Client: The target is an arsenate reductase from Alphaproteobacteria: MRLFGLKNCDTCRKALKSLPDARFIDVRSDGVPEELLVSALDQFGDALLNTRSTTWRGLDQNERAEPPLDLLKKHPTLMKRPLIESHDGQLFLGWTAEVRSALNVDRATTDQARRPMIRSTESGPAPLTTMMSSTVIHSRR

The starting design is an 80-residue minibinder: GFARELRRVIREFLREAYRMSGEYAREAREKFEILLREVERASDEAAERIIREFIRNEENYLIREAIREMYREARRRAAQ

Backbone model:
Amino acid sequence: MRLFGLKNCDTCRKALKSLPDARFIDVRSDGVPEELLVSALDQFGDALLNTRSTTWRGLDQNERAEPPLDLLKKHPTLMKRPLIESHDGQLFLGWTAEVRSALNVDRATTDQARRPMIRSTESGPAPLTTMMSSTVIHSRR
Amino acid sequence: GFARELRRVIREFLREAYRMSGEYAREAREKFEILLREVERASDEAAERIIREFIRNEENYLIREAIREMYREARRRAAQ
């Protein structure tokens, strides 16, 4: 199972926590294979493009008119995330209830995991954003 | 006003992002430049609408928190 997304994307992180067997593919660093983009466009159409993204806002009118395949090859961050490929090659887009149901994620909770163990969200690494923001703010005060 | 202070704050964050290296820094530079361009000639009201929309639509939590801090700081300066 492959999960295509971004390392710091909230939805991608949520999906990875629920899919321990998934191999994470960073779309900015590693890209998305063209054959997979073609299949995803065939299945999801316009829904594959994130036209609310900052990347989209940065495009001019001529760029936005390009074919979606070319846009996604040039701008991987324009693709909605996560894009999940199962072992049998099925594609799923986003982290909706429908996707979770199809992947058996919310299946059920048998109660065996009543934890002896902490499910505490261990802190991830401190966000660089917080460190950078503090540096800027302090230097202005 | 708010738009002027926001443009100043964005430039400060850009300056810091240009001192950094790595994937986060490259993404930050790209997105902060887009934001600055959109608010470059914006009124206070338009600048507020634009930055709130950027925050709402940003999926990278590090970038979203940085933009949220830009907003808070610009508000603070504009209220002086």

Where do they meet?

Consultant: The site includes the target's Asn8 to Arg13, Arg28, Arg52 to Gly58, Arg81, and Pro127 to Ile137. Binder glutamates pair with several of its arginines. All structures and outcomes here are computed rather than measured, with a model's score for the interface standing in for binding.

Client: What happens with lysine 31 to glutamate, leucine 62 to glutamate and glutamate 69 to isoleucine in the binder?

Consultant: On the target, position 31 touches Thr54, position 62 Asn8 and Pro127 to Thr129, and position 69 Ser133 and Ile137. The variant is inferior by the score and has no reliable placement. Putting a charge where leucine packs may contribute.

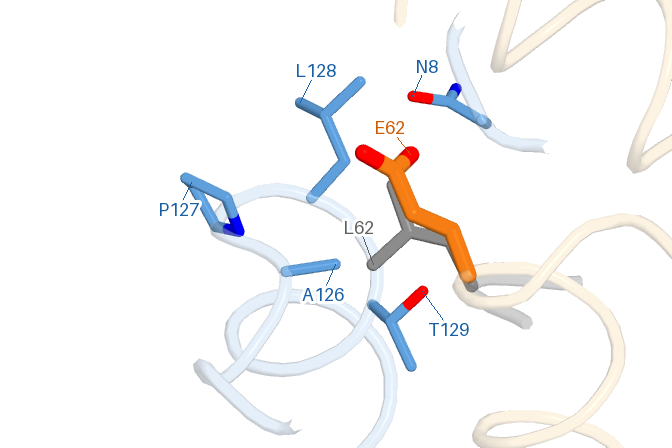
Leucine 62 to glutamate, with the old side chain gray, the new orange, and target residues including Asn8 and Leu128 blue. Throughout, dashed lines are the polar contacts of just the one model drawn; the discussion ignores those that don't recur across predictions.

Client: And glutamate 65 to arginine?

Consultant: This helix 4 glutamate rests against target Thr129. The replacement is inferior to the parent sequence, meaning the best design so far. Its docking is uncertain, so contacts offer no explanation.

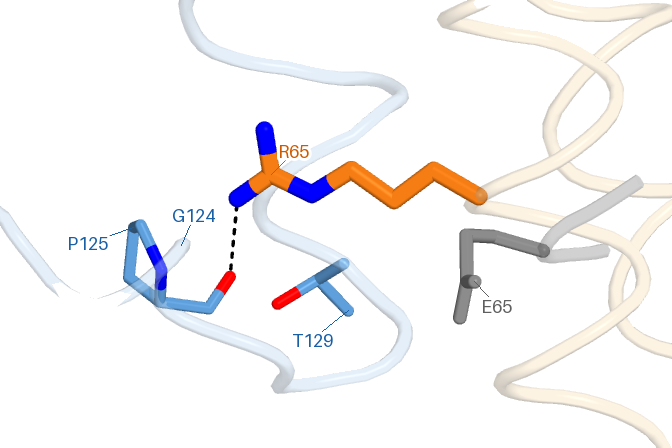
Glutamate 65 to arginine, with target Gly124, Pro125 and Thr129.

Client: What about arginine 8 to leucine, glutamate 23 to proline and glutamate 65 to threonine?

Consultant: Position 8 has no steady partner, 23 touches target Arg28 near the like-charged Asp26, and 65 meets target Thr129. This round is far inferior, with no dependable pose. Proline may disturb helix 2, though its effect is not isolated.

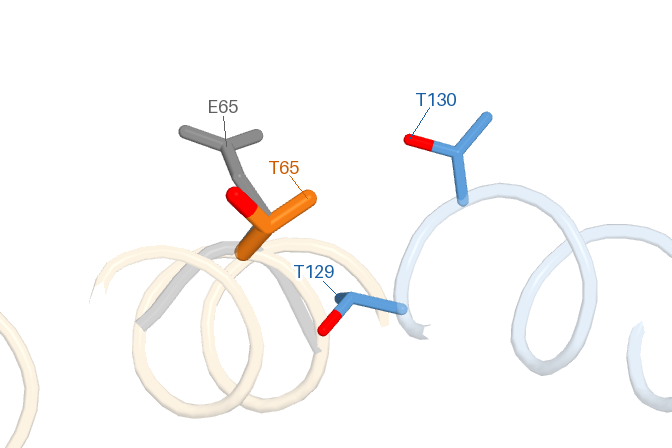
Glutamate 65 to threonine, overlaid on the parent's pose beside target Thr129 and Thr130.

Client: How does leucine 62 to phenylalanine fare?

Consultant: The leucine, early in helix 4, fits between target Asn8 and Pro127 to Thr129. Phenylalanine is inferior by the score, and the binder's position becomes unclear. The ring may be too bulky there.

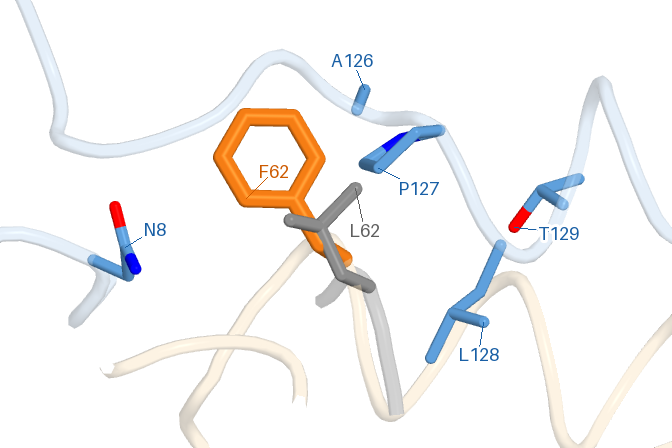
Leucine 62 to phenylalanine, with target Asn8 and Ala126 to Thr129.

Client: And glutamate 16 to isoleucine, glutamate 27 to arginine and glutamate 53 to aspartate?

Consultant: Position 16 touches target Met132 and Val136, 27 touches target Arg28, and 53 forms a salt bridge with target Arg57. The combination is far inferior and cannot be placed confidently. Repulsion between the new arginine and target Arg28 is one possible cause.

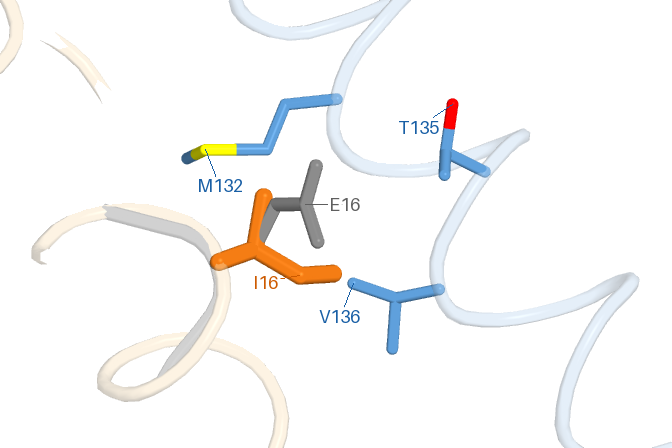
Glutamate 16 to isoleucine, overlaid on the parent's pose beside target Met132, Thr135 and Val136.

Client: What does glutamate 27 to alanine do alone?

Consultant: This helix 2 glutamate lies against target Arg28. By the score, alanine is far inferior. No trustworthy pose emerges, but the result suggests that a long, acidic side chain matters beside that arginine.

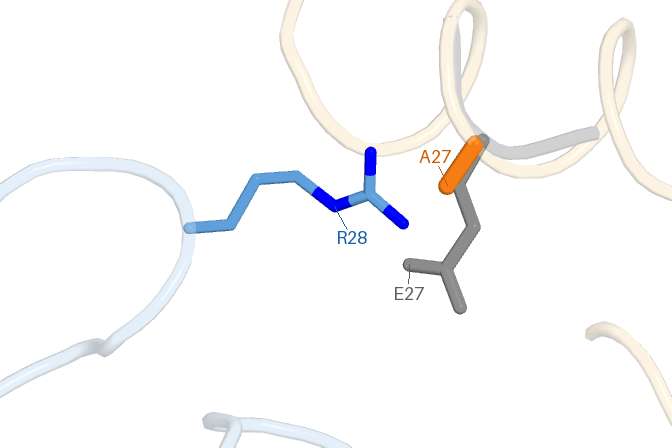
Glutamate 27 to alanine, overlaid on the parent's pose beside target Arg28.

Client: And lysine 31 to tyrosine?

Consultant: The lysine, also in helix 2, leans on target Thr54. Tyrosine is superior, and this variant becomes the parent sequence. It keeps that contact and hydrogen-bonds to target Thr55, so a ring tipped with a hydroxyl seems to suit these threonines. Elsewhere, binder Glu58 gains a hydrogen bond to target Thr54, while binder Met20 leaves target Met132 and binder Leu62 loses its backbone hydrogen bond to target Thr129.

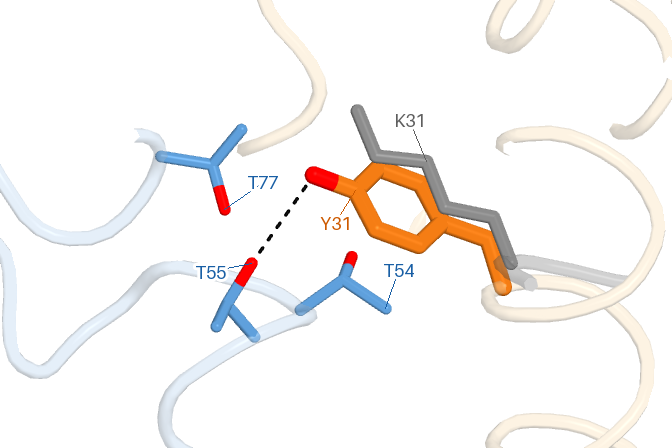
Lysine 31 to tyrosine, with target Thr54, Thr55 and Thr77.

Client: What about tyrosine 24 to phenylalanine, asparagine 60 to methionine and glutamate 69 to lysine?

Consultant: Position 24 now lacks a steady contact, while 60 and 69 graze target Asn8 and Ile137, respectively. The result is inferior. Methionine nestles against target Leu6, Asn8 and Cys9, phenylalanine brushes target Met132, and lysine brushes target Thr129. These contacts do not explain the decline.

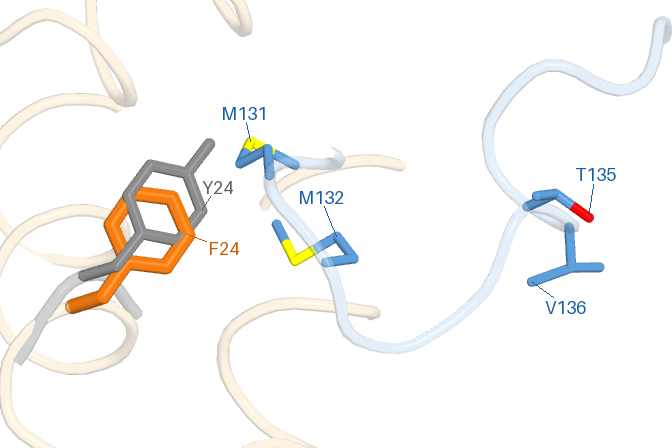
Tyrosine 24 to phenylalanine, with target Met131, Met132, Thr135 and Val136.

Client: And glutamate 16 to valine, tyrosine 61 to tryptophan and isoleucine 63 to tyrosine?

Consultant: Only the tyrosine has steady contacts, lying against target Asn8 and Arg13 and bonding backbone to backbone with that asparagine. This round is far inferior, with the docking unresolved. Larger rings might disrupt the backbone pairing.

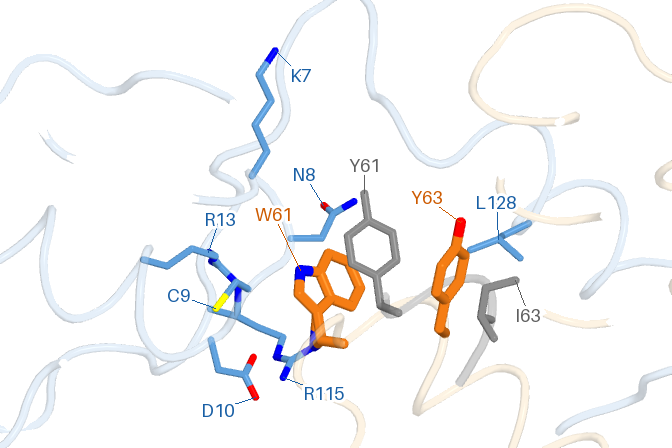
Tyrosine 61 to tryptophan and isoleucine 63 to tyrosine, with target residues including Asn8, Asp10 and Arg13.

Client: How about asparagine 57 to phenylalanine?

Consultant: This helix 3 asparagine touches target Arg52. The score is about level, so the parent sequence stays. The ring meets the same arginine, apparently an even trade, while binder Arg37 loses a hydrogen bond to the backbone of target Gly58.

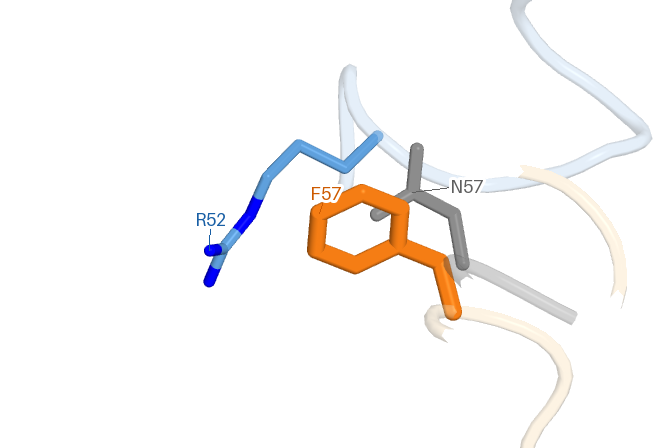
Asparagine 57 to phenylalanine, with target Arg52.

Client: And glutamate 23 to arginine, glutamate 53 to aspartate and glutamate 59 to glutamine?

Consultant: Position 23 hydrogen-bonds to target Ser29 near Asp26, while 53 and 59 form salt bridges with target Arg57 and Arg81, respectively. The variant is inferior by the score. Arginine gains a bridge to target Asp26 and aspartate keeps its own, but glutamine only hydrogen-bonds to target Arg81. Losing that charge pair may outweigh the gain.

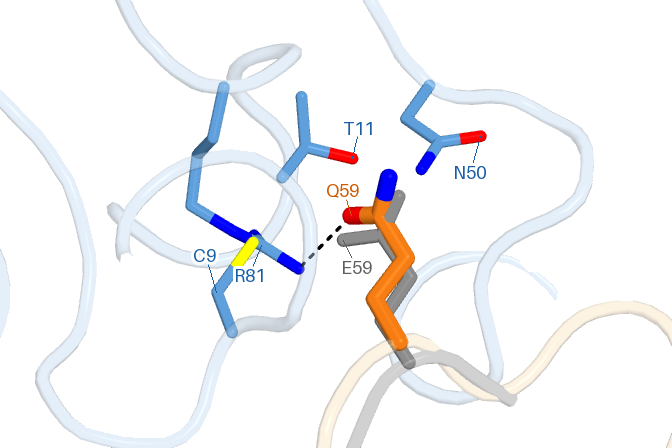
Glutamate 59 to glutamine, with target Cys9, Thr11, Asn50 and Arg81.

Client: What about asparagine 57 to phenylalanine, glutamate 65 to arginine and isoleucine 67 to phenylalanine?

Consultant: Position 57 touches target Arg52, 65 grazes target Thr129, and 67 has no steady partner. Together they are superior, and all three enter the parent sequence. Position 57 keeps its contact, the arginine settles against target Thr129, and 67 just reaches target Thr54. Earlier, the first replacement alone is level and the second inferior, so the gain may reflect the third or the changed context.

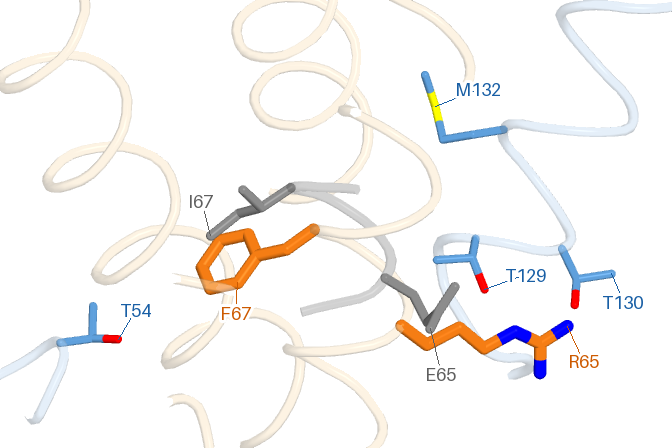
Glutamate 65 to arginine and isoleucine 67 to phenylalanine, with target Thr54, Thr129, Thr130 and Met132.

Client: And glutamate 16 to aspartate, isoleucine 34 to leucine and phenylalanine 54 to tryptophan?

Consultant: Position 16 touches target Met132. Binder Ile34 and Phe54 both cover target Thr54 and Arg57, with the isoleucine also reaching target Gly58. The score marks this variant far inferior, and its placement is unreliable. Reshaping that hydrophobic pair may spoil a close fit.

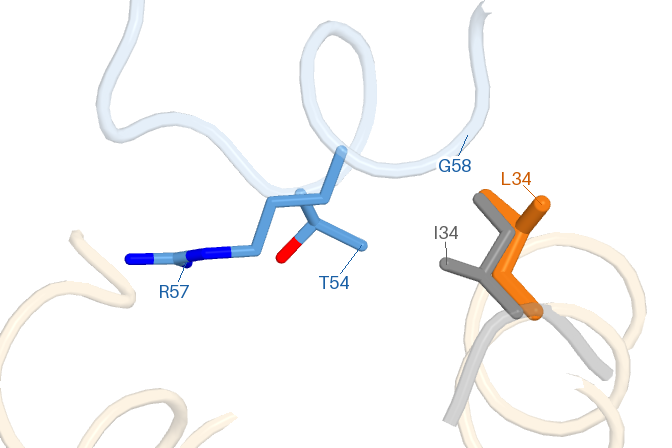
Isoleucine 34 to leucine, with target Thr54, Arg57 and Gly58.

Client: What of glutamate 23 to proline, arginine 64 to tyrosine and arginine 65 to lysine?

Consultant: Position 23 skims target Lys7 and Ser29, 64 forms a salt bridge with target Asp10, and 65 touches target Thr129. This round is far inferior and yields no convincing pose. The helical proline and the removed charge at 64 are both plausible causes.

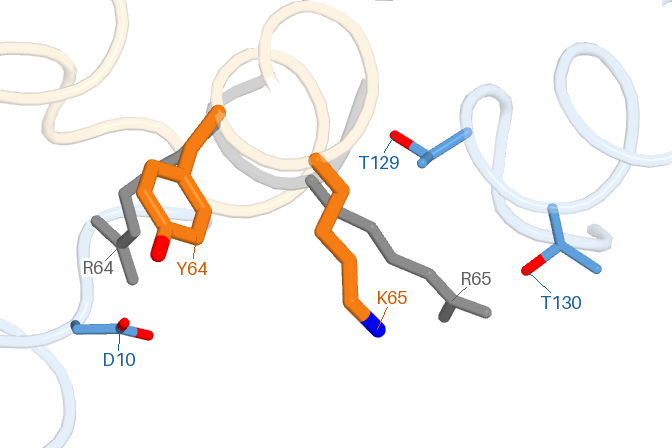
Arginine 64 to tyrosine and arginine 65 to lysine, with target Asp10, Thr129 and Thr130.

Client: And arginine 56 to alanine?

Consultant: This helix 3 arginine has no steady target contact. The score is essentially unchanged, and the parent sequence stays. Alanine has no partner either, which probably explains the tolerance.

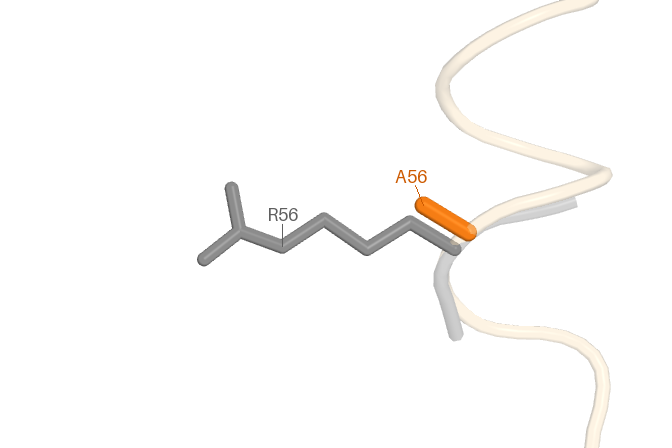
Arginine 56 to alanine, with no target residue close enough to draw.

Client: What about arginine 37 to glutamine, arginine 56 to alanine and glutamate 69 to glycine?

Consultant: Position 37 grazes target Gly58, 56 has no partner, and 69 rests on target Thr129. The combination is superior by the score and is carried forward. None of the new residues steadily touches the target, so contacts leave the gain unexplained.

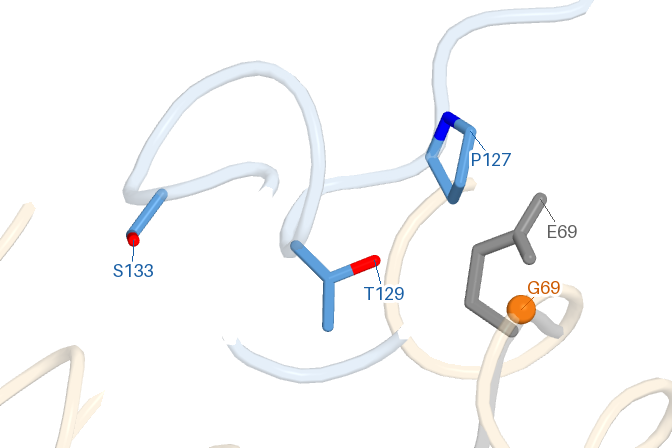
Glutamate 69 to glycine, with target Pro127, Thr129 and Ser133.

Client: Which design is best overall?

Consultant: That one, which is far superior to the start by the score and has a confidently predicted interface: GFARELRRVIREFLREAYRMSGEYAREAREYFEILLQEVERASDEAAERIIREFIAFEENYLIRRAFRGMYREARRRAAQ

It carries Tyr31, Gln37, Ala56, Phe57, Arg65, Phe67 and Gly69.

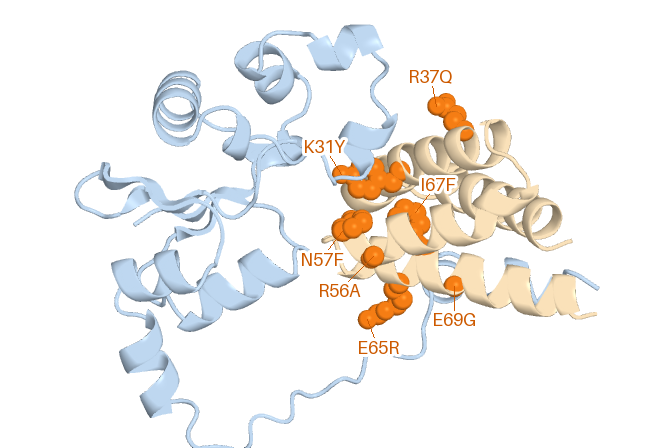
The whole final complex, with the target pale blue, the binder pale orange, and side chains differing from the start as orange spheres.

Client: So what does this target want from a binder?

Consultant: The predictions favor acidic side chains facing its arginines: binder Glu27 and Glu30 at target Arg28, binder Glu38 and Glu53 at target Arg57, and binder Glu59 at target Arg81. Of these, only position 27 is probed alone.

Around target Thr54, they favor hydrophobic packing from binder Ile34 and Phe54, plus the hydrogen-bonding ring of Tyr31, the only replacement superior by itself. Along target Asn8 to Asp10, they favor backbone pairing by binder Glu59 and Tyr61, supported by leucine at 62 and a positive charge at 64.

They argue against alanine at 27 and phenylalanine at 62. With less certainty, because these replacements come in groups, they also disfavor proline at 23, charge at 62, loss of charge at 59 or 64, and larger rings at 54 or 61.